The target is thioredoxin domain-containing protein 17.

Target sequence: MASCEEVSVSGYAEFTSAVRRLQGREIFALFSGSKDAGGESWCPDCVAAEPVVRSALNTLPEGAVFIYCQVGDRAYWKNKDNEFRKQLQLTAVPTLLKYGSPQKLVEEECLKPELVSMLFSED

Starting nanobody, numbered sequentially along the chain: EVQLVESGGGVVQPGGSLRLSCVASRIVFSLIFFAWYRQTPGNQRDWLATITARSRQFYADSVKGRFTVSRDNAKNTVYLQMNSLRPEDTALYYCRDNGGTYWGQGTLVTVSS

The predicted pose of the binder on its target:
């Protein structure tokens, strides 16, 4: 059965800890602007992308893990020296990637179901 | 530093064809996805096509059937073959290294009578 293990993390330290615990697994991660007190991300494209990405999770390889990562508030993200930009080379939110692979989908690309499914299945 | 250089733009009549090229340097070309975008007046870039490392091709509905993306790994080049061009295809066309942050400078395509 293609049920997907999901891990939710907030911030760079939690993200790296999760990746370390999941070493050896195929890891796919969606990086999204953090949700505010109302439960909605400050990032409109992230709000639009999340349901598209979640609808495609059933196409993940068996045994893969999906990490939903809130990167931080808008001020943190706009700081070009933040840990996600420096350490993971992220340039935008939303970003969907396979950890350890150079391929990423950014911004508008994360809203294209065909591209999301391609990223999850391309090998 | 990675460089992406687009070329092949120009002026063409409606119904005509152009072939755009994107030459990449200082990159492991065979392992990278590439995408084509265009930007019309008004500062919006639209995704057009993606080609994977294994040459799988994906297209936006607006260009499906008219545009073909391809790659030549020996020449570190990605192509966009554009057929049956329409005035609404007039735009600045960019290629993008989908594995990173790199964009080309763009090449202008004008479709007019």
């Amino acid at each position: 059965m293609a049920s997907c293990e999901e891990v939710s993390v907030s911030g760079y330290a939690e993200f790296t800890s999760a990746v370390r615990r999941l070493q050896g697994r195929e890891i796919f991660a969606l990086f999204s602007g953090s949700k505010d007190a109302g439960g909605e991300s400050w990032c409109p494209d992230c709000v639009a992308a999340e349901p598209v990405v979640r609808s495609a999770l059933n196409t993940l390889p068996e045994g893969a893990v999906f990490i939903y990562c809130q990167v931080g508030d808008r001020a943190y993200w706009k700081n070009k020296d933040n840990e996600f930009r420096k350490q993971l080379q992220l340039t935008a939110v939303p970003t969907l990637l396979k950890y350890g692979s150079p391929q990423k989908l950014v911004e508008e690309e994360c809203l294209k179901p065909e591209l999301v499914s391609m990223l999850f299945s391309e090998d | 530093e990675v460089q992406l250089v687009e070329s092949g733009g120009g002026v063409v009549q409606p119904g005509g064809s152009l072939r755009l090229s994107c030459v990449a340097s200082r990159i492991v070309f065979s392992l990278i996805f590439f995408a084509w975008y265009r930007q019309t007046p008004g500062n919006q870039r639209d995704w057009l096509a993606t080609i994977t490392a294994r040459s799988r091709q994906f297209y936006a509905d607006s260009v499906k059937g008219r545009f073909t993306v391809s790659r030549d790994n020996a020449k570190n080049t990605v192509y966009l073959q554009m057929n049956s061009l329409r005035p609404e295809d007039t735009a600045l066309y960019y290629c993008r290294d989908n594995g990173g942050t790199y964009w080309g400078q763009g090449t202008l395509v004008t479709v007019s009578s």

Every structure and binding outcome described here is a computational prediction, and none has been measured.

## Mutant 1: positions 32, 54 and 99

Combining p.Ile32Tyr, p.Arg54Tyr and p.Gly99Leu is predicted to be severely damaging relative to the starting nanobody, the initial template. There, Ile32 rests against target Pro102, Arg54 hydrogen-bonds to the backbone of target Asp123, and the Gly99 backbone bonds to target Lys104. The mutant cannot be placed reliably, and no single replacement can be blamed.

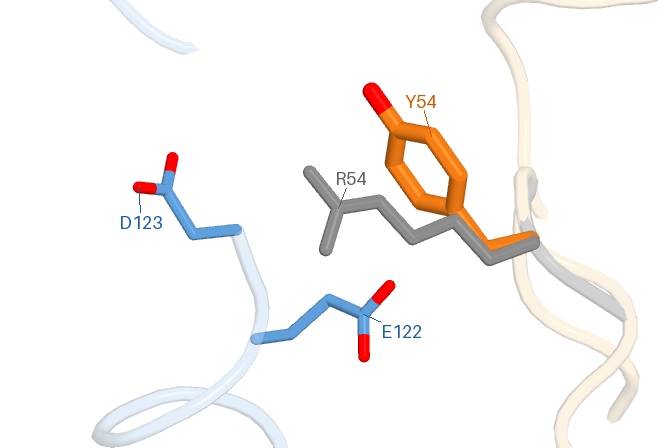
The p.Arg54Tyr replacement is overlaid on the earlier pose near target Glu122 and Asp123, with the old side chain gray, the new one orange and target residues blue. In every panel, a dashed line is a polar contact in that particular model; the text follows the consensus of the predictions, so the two can differ.

## Mutant 2: positions 31, 58 and 59

With p.Leu31Thr, p.Phe58Trp and p.Tyr59His, predicted binding is essentially unchanged. Thr31 retains the backbone hydrogen bond to target Gln103, and position 59 gives up only a marginal contact. Trp58 keeps target Met118 but loses Glu114 and Leu115, for which new contacts from binder Trp47, Thr50 and Arg56 may compensate. The template is retained.

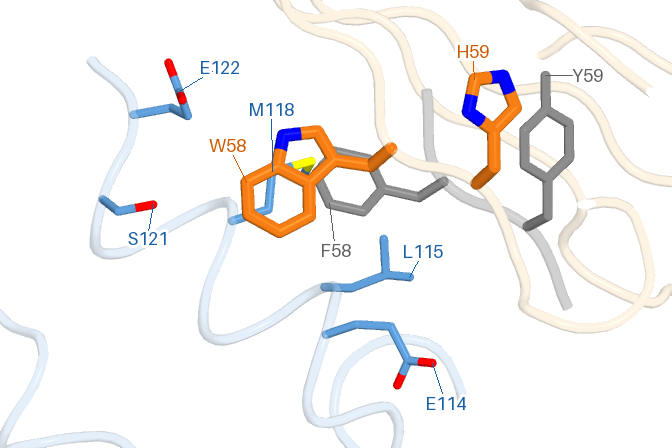
The p.Phe58Trp and p.Tyr59His replacements are shown with target Glu114, Leu115 and Met118.

## Mutant 3: position 99

The CDR3 replacement p.Gly99Ala is predicted to be advantageous. Glycine offers a backbone hydrogen bond to target Lys104, whereas alanine lies against target Pro102, a suitable nonpolar partner for a methyl group. Binder Asn98 also gains a hydrogen bond to target Glu109. This mutant becomes the template.

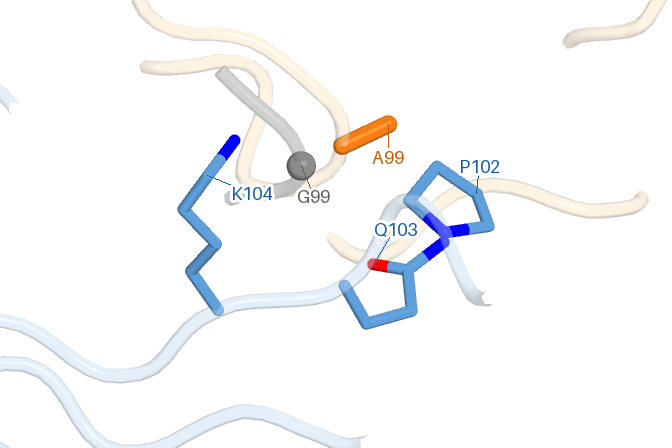
The p.Gly99Ala replacement is shown with target Pro102, Gln103 and Lys104.

## Mutant 4: position 35

Introducing p.Ala35Lys in CDR1 gives a far poorer predicted binder, which is discarded. Ala35 only grazes target Glu109. Although lysine could in principle pair with that carboxylate, no dependable complex emerges, perhaps because there is too little room for a long side chain.

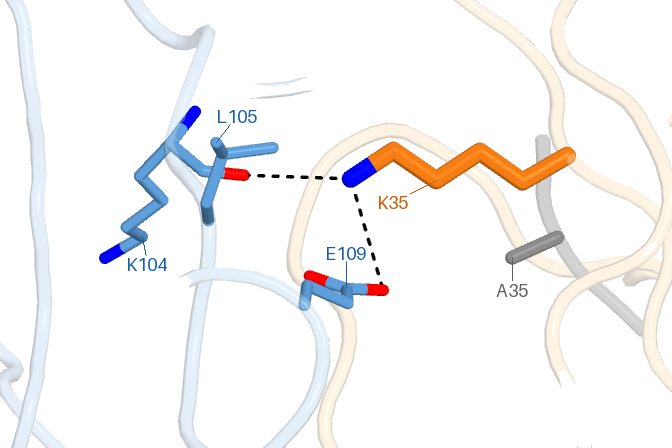
The p.Ala35Lys replacement is shown with target Lys104, Leu105 and Glu109.

## Mutant 5: position 99

The p.Ala99Leu mutant ranks much lower than the template. Alanine's contact with target Pro102 gives way to an uncertain binding mode. The site probably accommodates a methyl group but not a larger branched chain, which could also account for mutant 1. Ala99 stays.

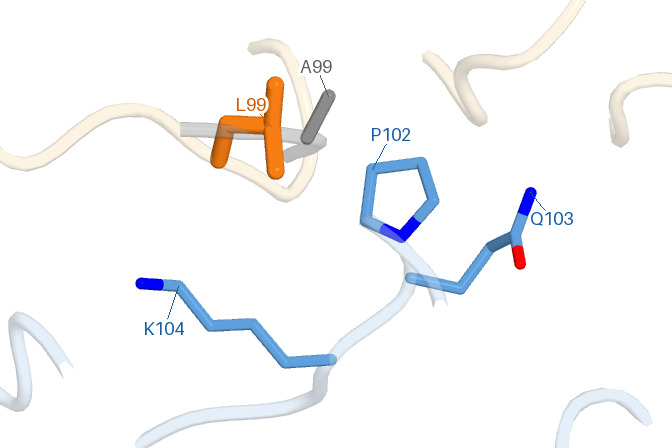
The p.Ala99Leu replacement is shown with target Pro102, Gln103 and Lys104.

## Mutant 6: position 33

Predicted binding is sharply reduced by p.Phe33Val in CDR1. The phenylalanine ring spans target Gln103, Met118 and Glu122, while the valine mutant has no well-defined placement. Valine may be too short to cover this surface, and it is not adopted.

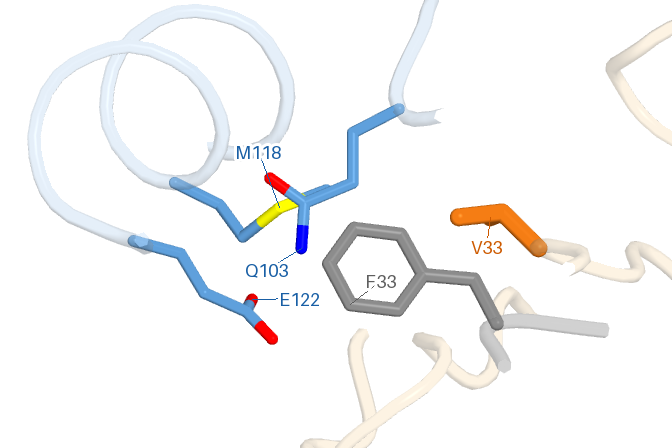
The p.Phe33Val replacement is shown with target Gln103, Met118 and Glu122.

## Mutant 7: position 50

In CDR2, p.Thr50His is predicted to be damaging. Histidine preserves threonine's contact with target Leu115 and also reaches Glu109, but binder Trp47 loses its packing and backbone hydrogen bond with target Glu108. The larger ring may displace this framework contact, and the template keeps Thr50.

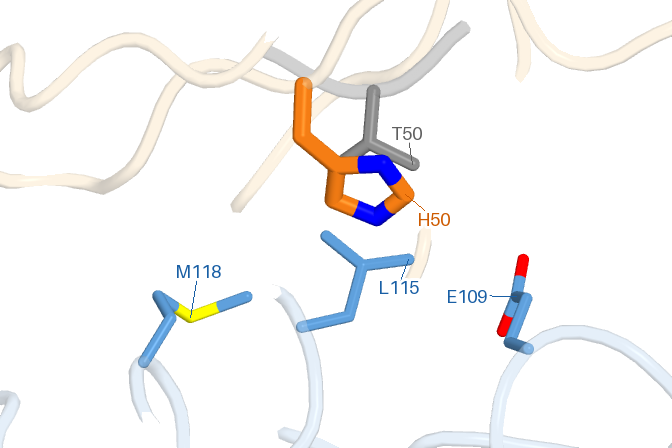
The p.Thr50His replacement is shown with target Glu109, Leu115 and Met118.

## Mutant 8: position 101

The CDR3 replacement p.Thr101Lys is predicted to be tolerated. Lysine lies against target Thr91, which threonine only brushes in this template. The added contact brings no evident benefit, so the replacement is not carried forward.

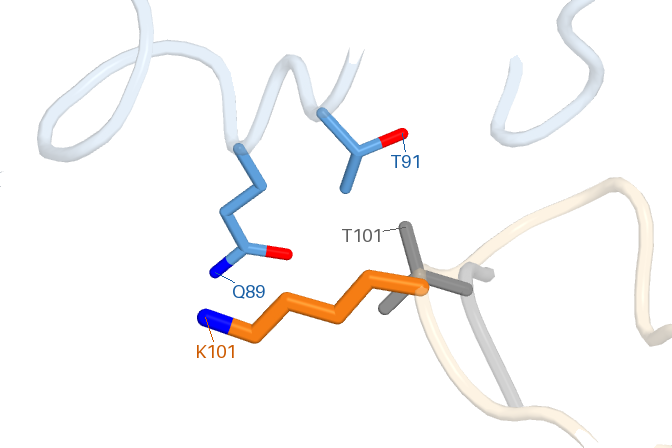
The p.Thr101Lys replacement is shown with target Gln89 and Thr91.

## Mutant 9: position 52

With p.Thr52Ser in CDR2, predicted binding is greatly improved. Serine maintains the contact with target Met118 and adds a hydrogen bond to Glu122. The backbones of binder Ala53 and Arg54 now also bond to that glutamate, and binder Phe33 reaches target Leu119.

Removing a methyl group plausibly lets the loop settle around the carboxylate, outweighing the loss of backbone bonds from binder Trp47 and Asn98. This mutant becomes the template.

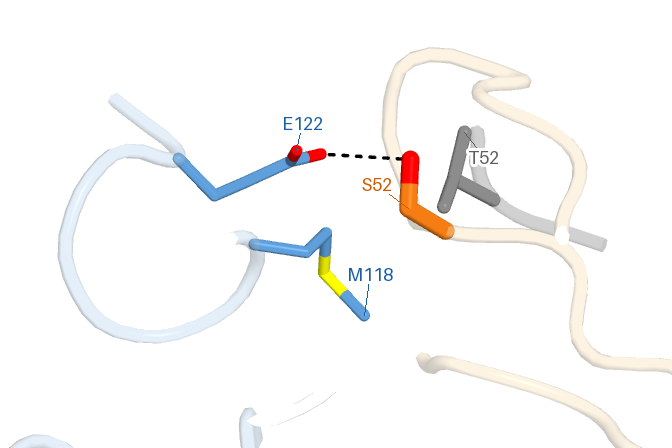
The p.Thr52Ser replacement is shown with target Met118 and Glu122.

## Mutant 10: position 53

The neighboring replacement p.Ala53Pro ranks far lower and is set aside. Proline lacks the amide hydrogen with which Ala53 bonds to target Glu122, and it makes only glancing contact with that residue and Gln103. Binder Ser52 also loses target Met118, suggesting that the loop sits less well in this sequence context.

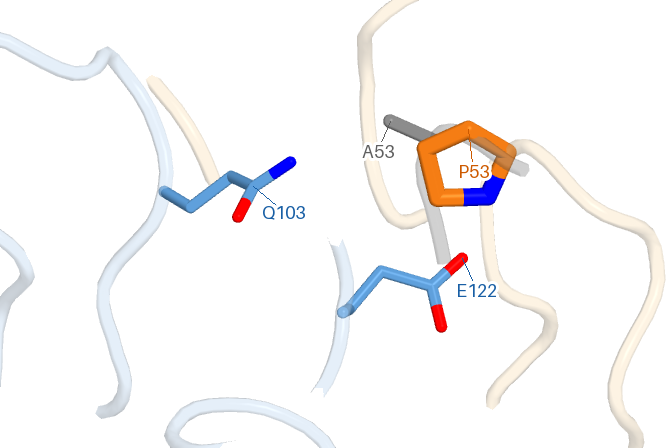
The p.Ala53Pro replacement is shown with target Gln103 and Glu122.

## Mutant 11: position 100

Predicted binding is about the same with p.Gly100Leu in CDR3. Glycine is marginally in contact with target Thr91, and leucine merely skims Gln89, Thr91 and Lys104. The extra bulk apparently finds no pocket to fill, and Gly100 remains.

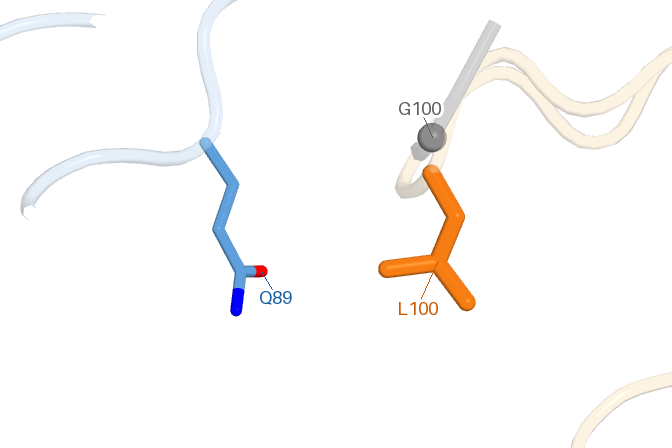
The p.Gly100Leu replacement is shown with target Gln89.

## Mutant 12: position 54

The conservative CDR2 replacement p.Arg54Lys is predicted to be tolerated, leaving the template as it is. Lysine keeps the backbone hydrogen bond and packing with target Glu122 but loses the salt bridge to Asp123. That bridge therefore seems dispensable, at least while the positive charge is preserved.

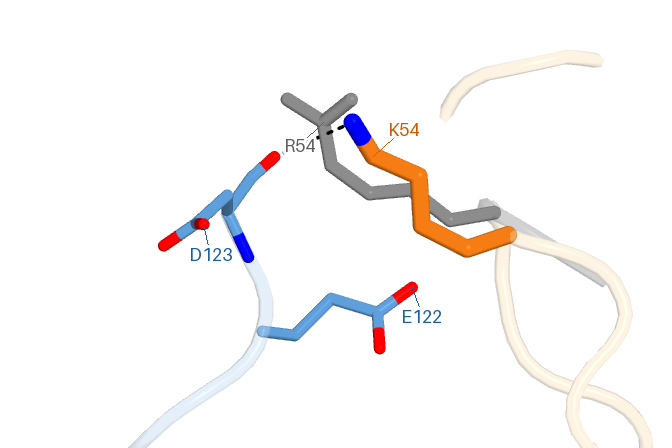
The p.Arg54Lys replacement is shown with target Glu122 and Asp123.

## Mutant 13: position 56

Making p.Arg56Gln in CDR2 yields a poorer predicted binder. Arginine lies along target Met118, hydrogen-bonds to Ser121 and forms a salt bridge with Glu122. The shorter, neutral glutamine scarcely reaches this patch, and the bridge between binder Arg96 and target Glu109 also disappears. Length and charge probably both help here, and Arg56 is kept.

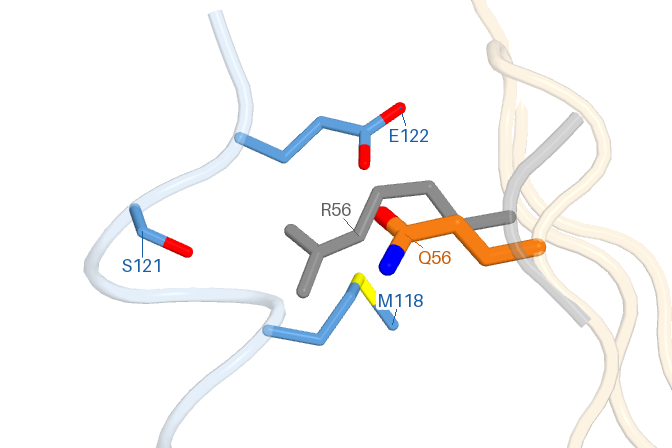
The p.Arg56Gln replacement is shown with target Met118, Ser121 and Glu122.

## Mutant 14: positions 35, 50 and 54

Together, p.Ala35Met, p.Thr50Trp and p.Arg54Tyr rank far below the template and are dropped. No reliable complex is obtained. Enlarging positions 35 and 50, near target Glu109 and Leu115, echoes mutants 4 and 7, while tyrosine removes the charge facing target Asp123. Any of these could contribute.

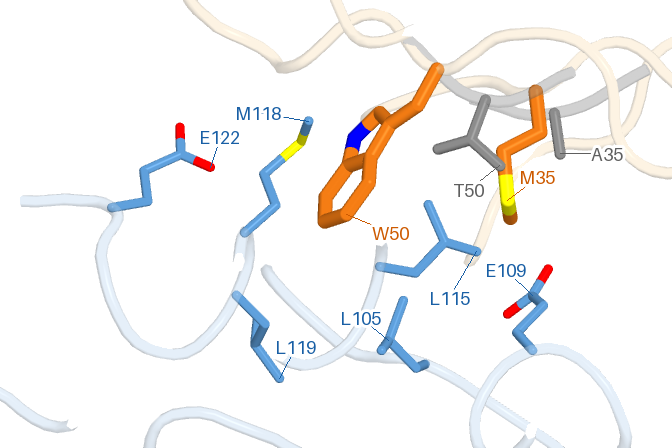
The p.Thr50Trp and p.Ala35Met replacements are shown with target Leu105, Glu109, Leu115 and Met118.

## Mutant 15: positions 35, 54 and 58

The combination of p.Ala35Leu, p.Arg54Ile and p.Phe58Ser is predicted to be strongly damaging and is not retained. It adds bulk near target Glu109, removes a charge beside Asp123, and deletes the ring covering Glu114, Leu115 and Met118. The resulting placement is too uncertain to show which matters most.

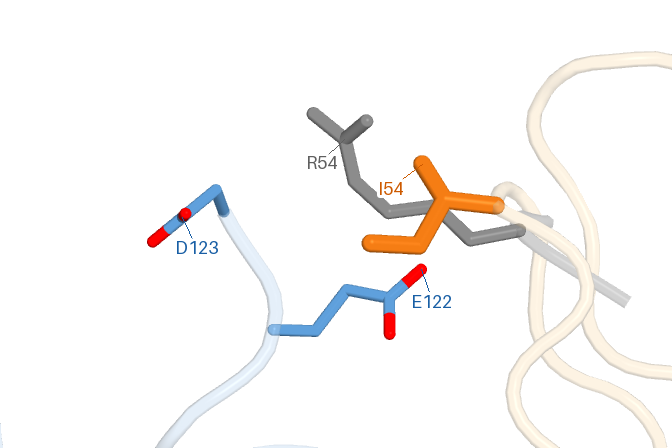
The p.Arg54Ile replacement is shown with target Glu122 and Asp123.

## Mutant 16: positions 33, 53 and 101

With p.Phe33Ile, p.Ala53Pro and p.Thr101Ile, the nanobody is a better predicted binder and becomes the template. Ile33 retains target Gln103 and Met118 but relinquishes Leu119 and Glu122. Pro53 rests against target Glu122 instead of hydrogen-bonding to it, and Ile101 exchanges a hydrogen bond to target Thr91 for nonpolar contact with Thr91 and Val106.

Proline alone ranks far lower in mutant 10, so its effect depends on context. The smaller residue at position 33 may give it room, but the gain cannot be assigned to any one replacement.

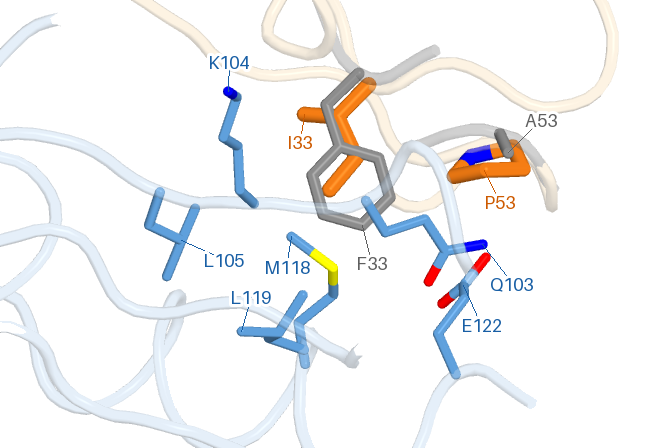
The p.Phe33Ile and p.Ala53Pro replacements are shown with target Gln103, Met118, Leu119 and Glu122.

## Mutant 17: position 58

On its own, p.Phe58Ser greatly reduces predicted binding, so Phe58 stays. The ring covers target Glu114, Leu115 and Met118, whereas serine hardly reaches the first two and loses the methionine. Since tryptophan is tolerated within mutant 2, this helical surface appears to need a large hydrophobic partner.

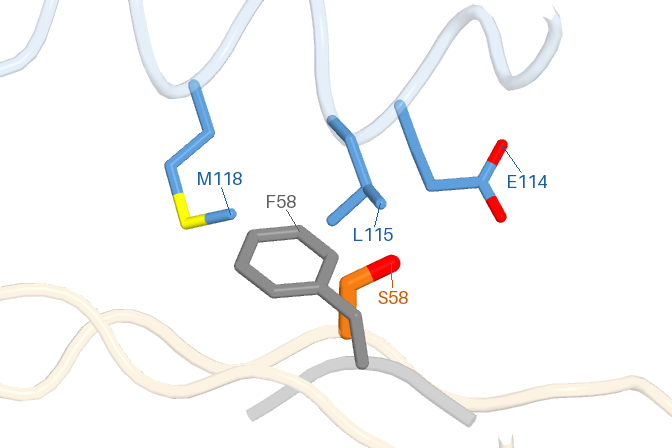
The p.Phe58Ser replacement is shown with target Glu114, Leu115 and Met118.

## Requirements of the target

The best design is mutant 16, which carries p.Phe33Ile, p.Thr52Ser, p.Ala53Pro, p.Gly99Ala and p.Thr101Ile. It ranks far higher than the starting nanobody, and its interface is predicted with confidence.

Final sequence: EVQLVESGGGVVQPGGSLRLSCVASRIVFSLIIFAWYRQTPGNQRDWLATISPRSRQFYADSVKGRFTVSRDNAKNTVYLQMNSLRPEDTALYYCRDNAGIYWGQGTLVTVSS

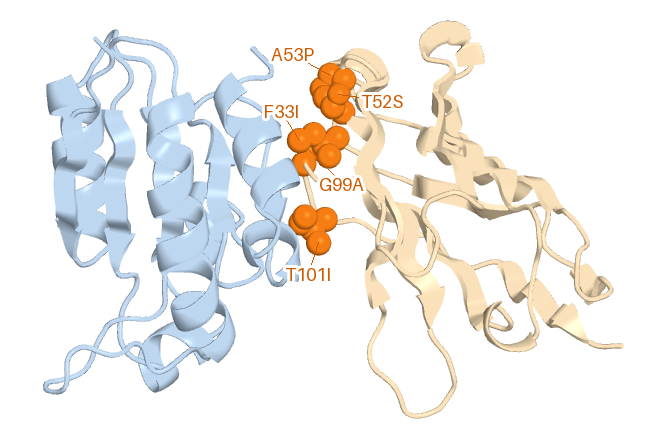
The final complex is shown with the target pale blue, the binder pale orange and side chains that differ from the start as orange spheres.

The predictions favor hydrophobic coverage of target Leu115 and Met118, supplied by an aromatic residue at binder position 58, framework Trp47, and a nonpolar residue larger than valine at 33. The target's acidic residues take polar partners. Glu122 is met by binder Ser52 and the backbone of position 54, while Glu109 is met by binder Tyr37, Arg96 and Asn98. Arginine or lysine suits position 54, and arginine is preferred to glutamine at 56, although it is not among the final design's principal contacts.

Close-fitting sites favor small side chains: alanine at 35, threonine at 50, serine at 52, and alanine at 99 against target Pro102. Positions 100 and 101 are more permissive. The predictions argue against adding bulk at 35, 50 or 99, removing the ring at 58, or introducing Pro53 without accompanying replacements.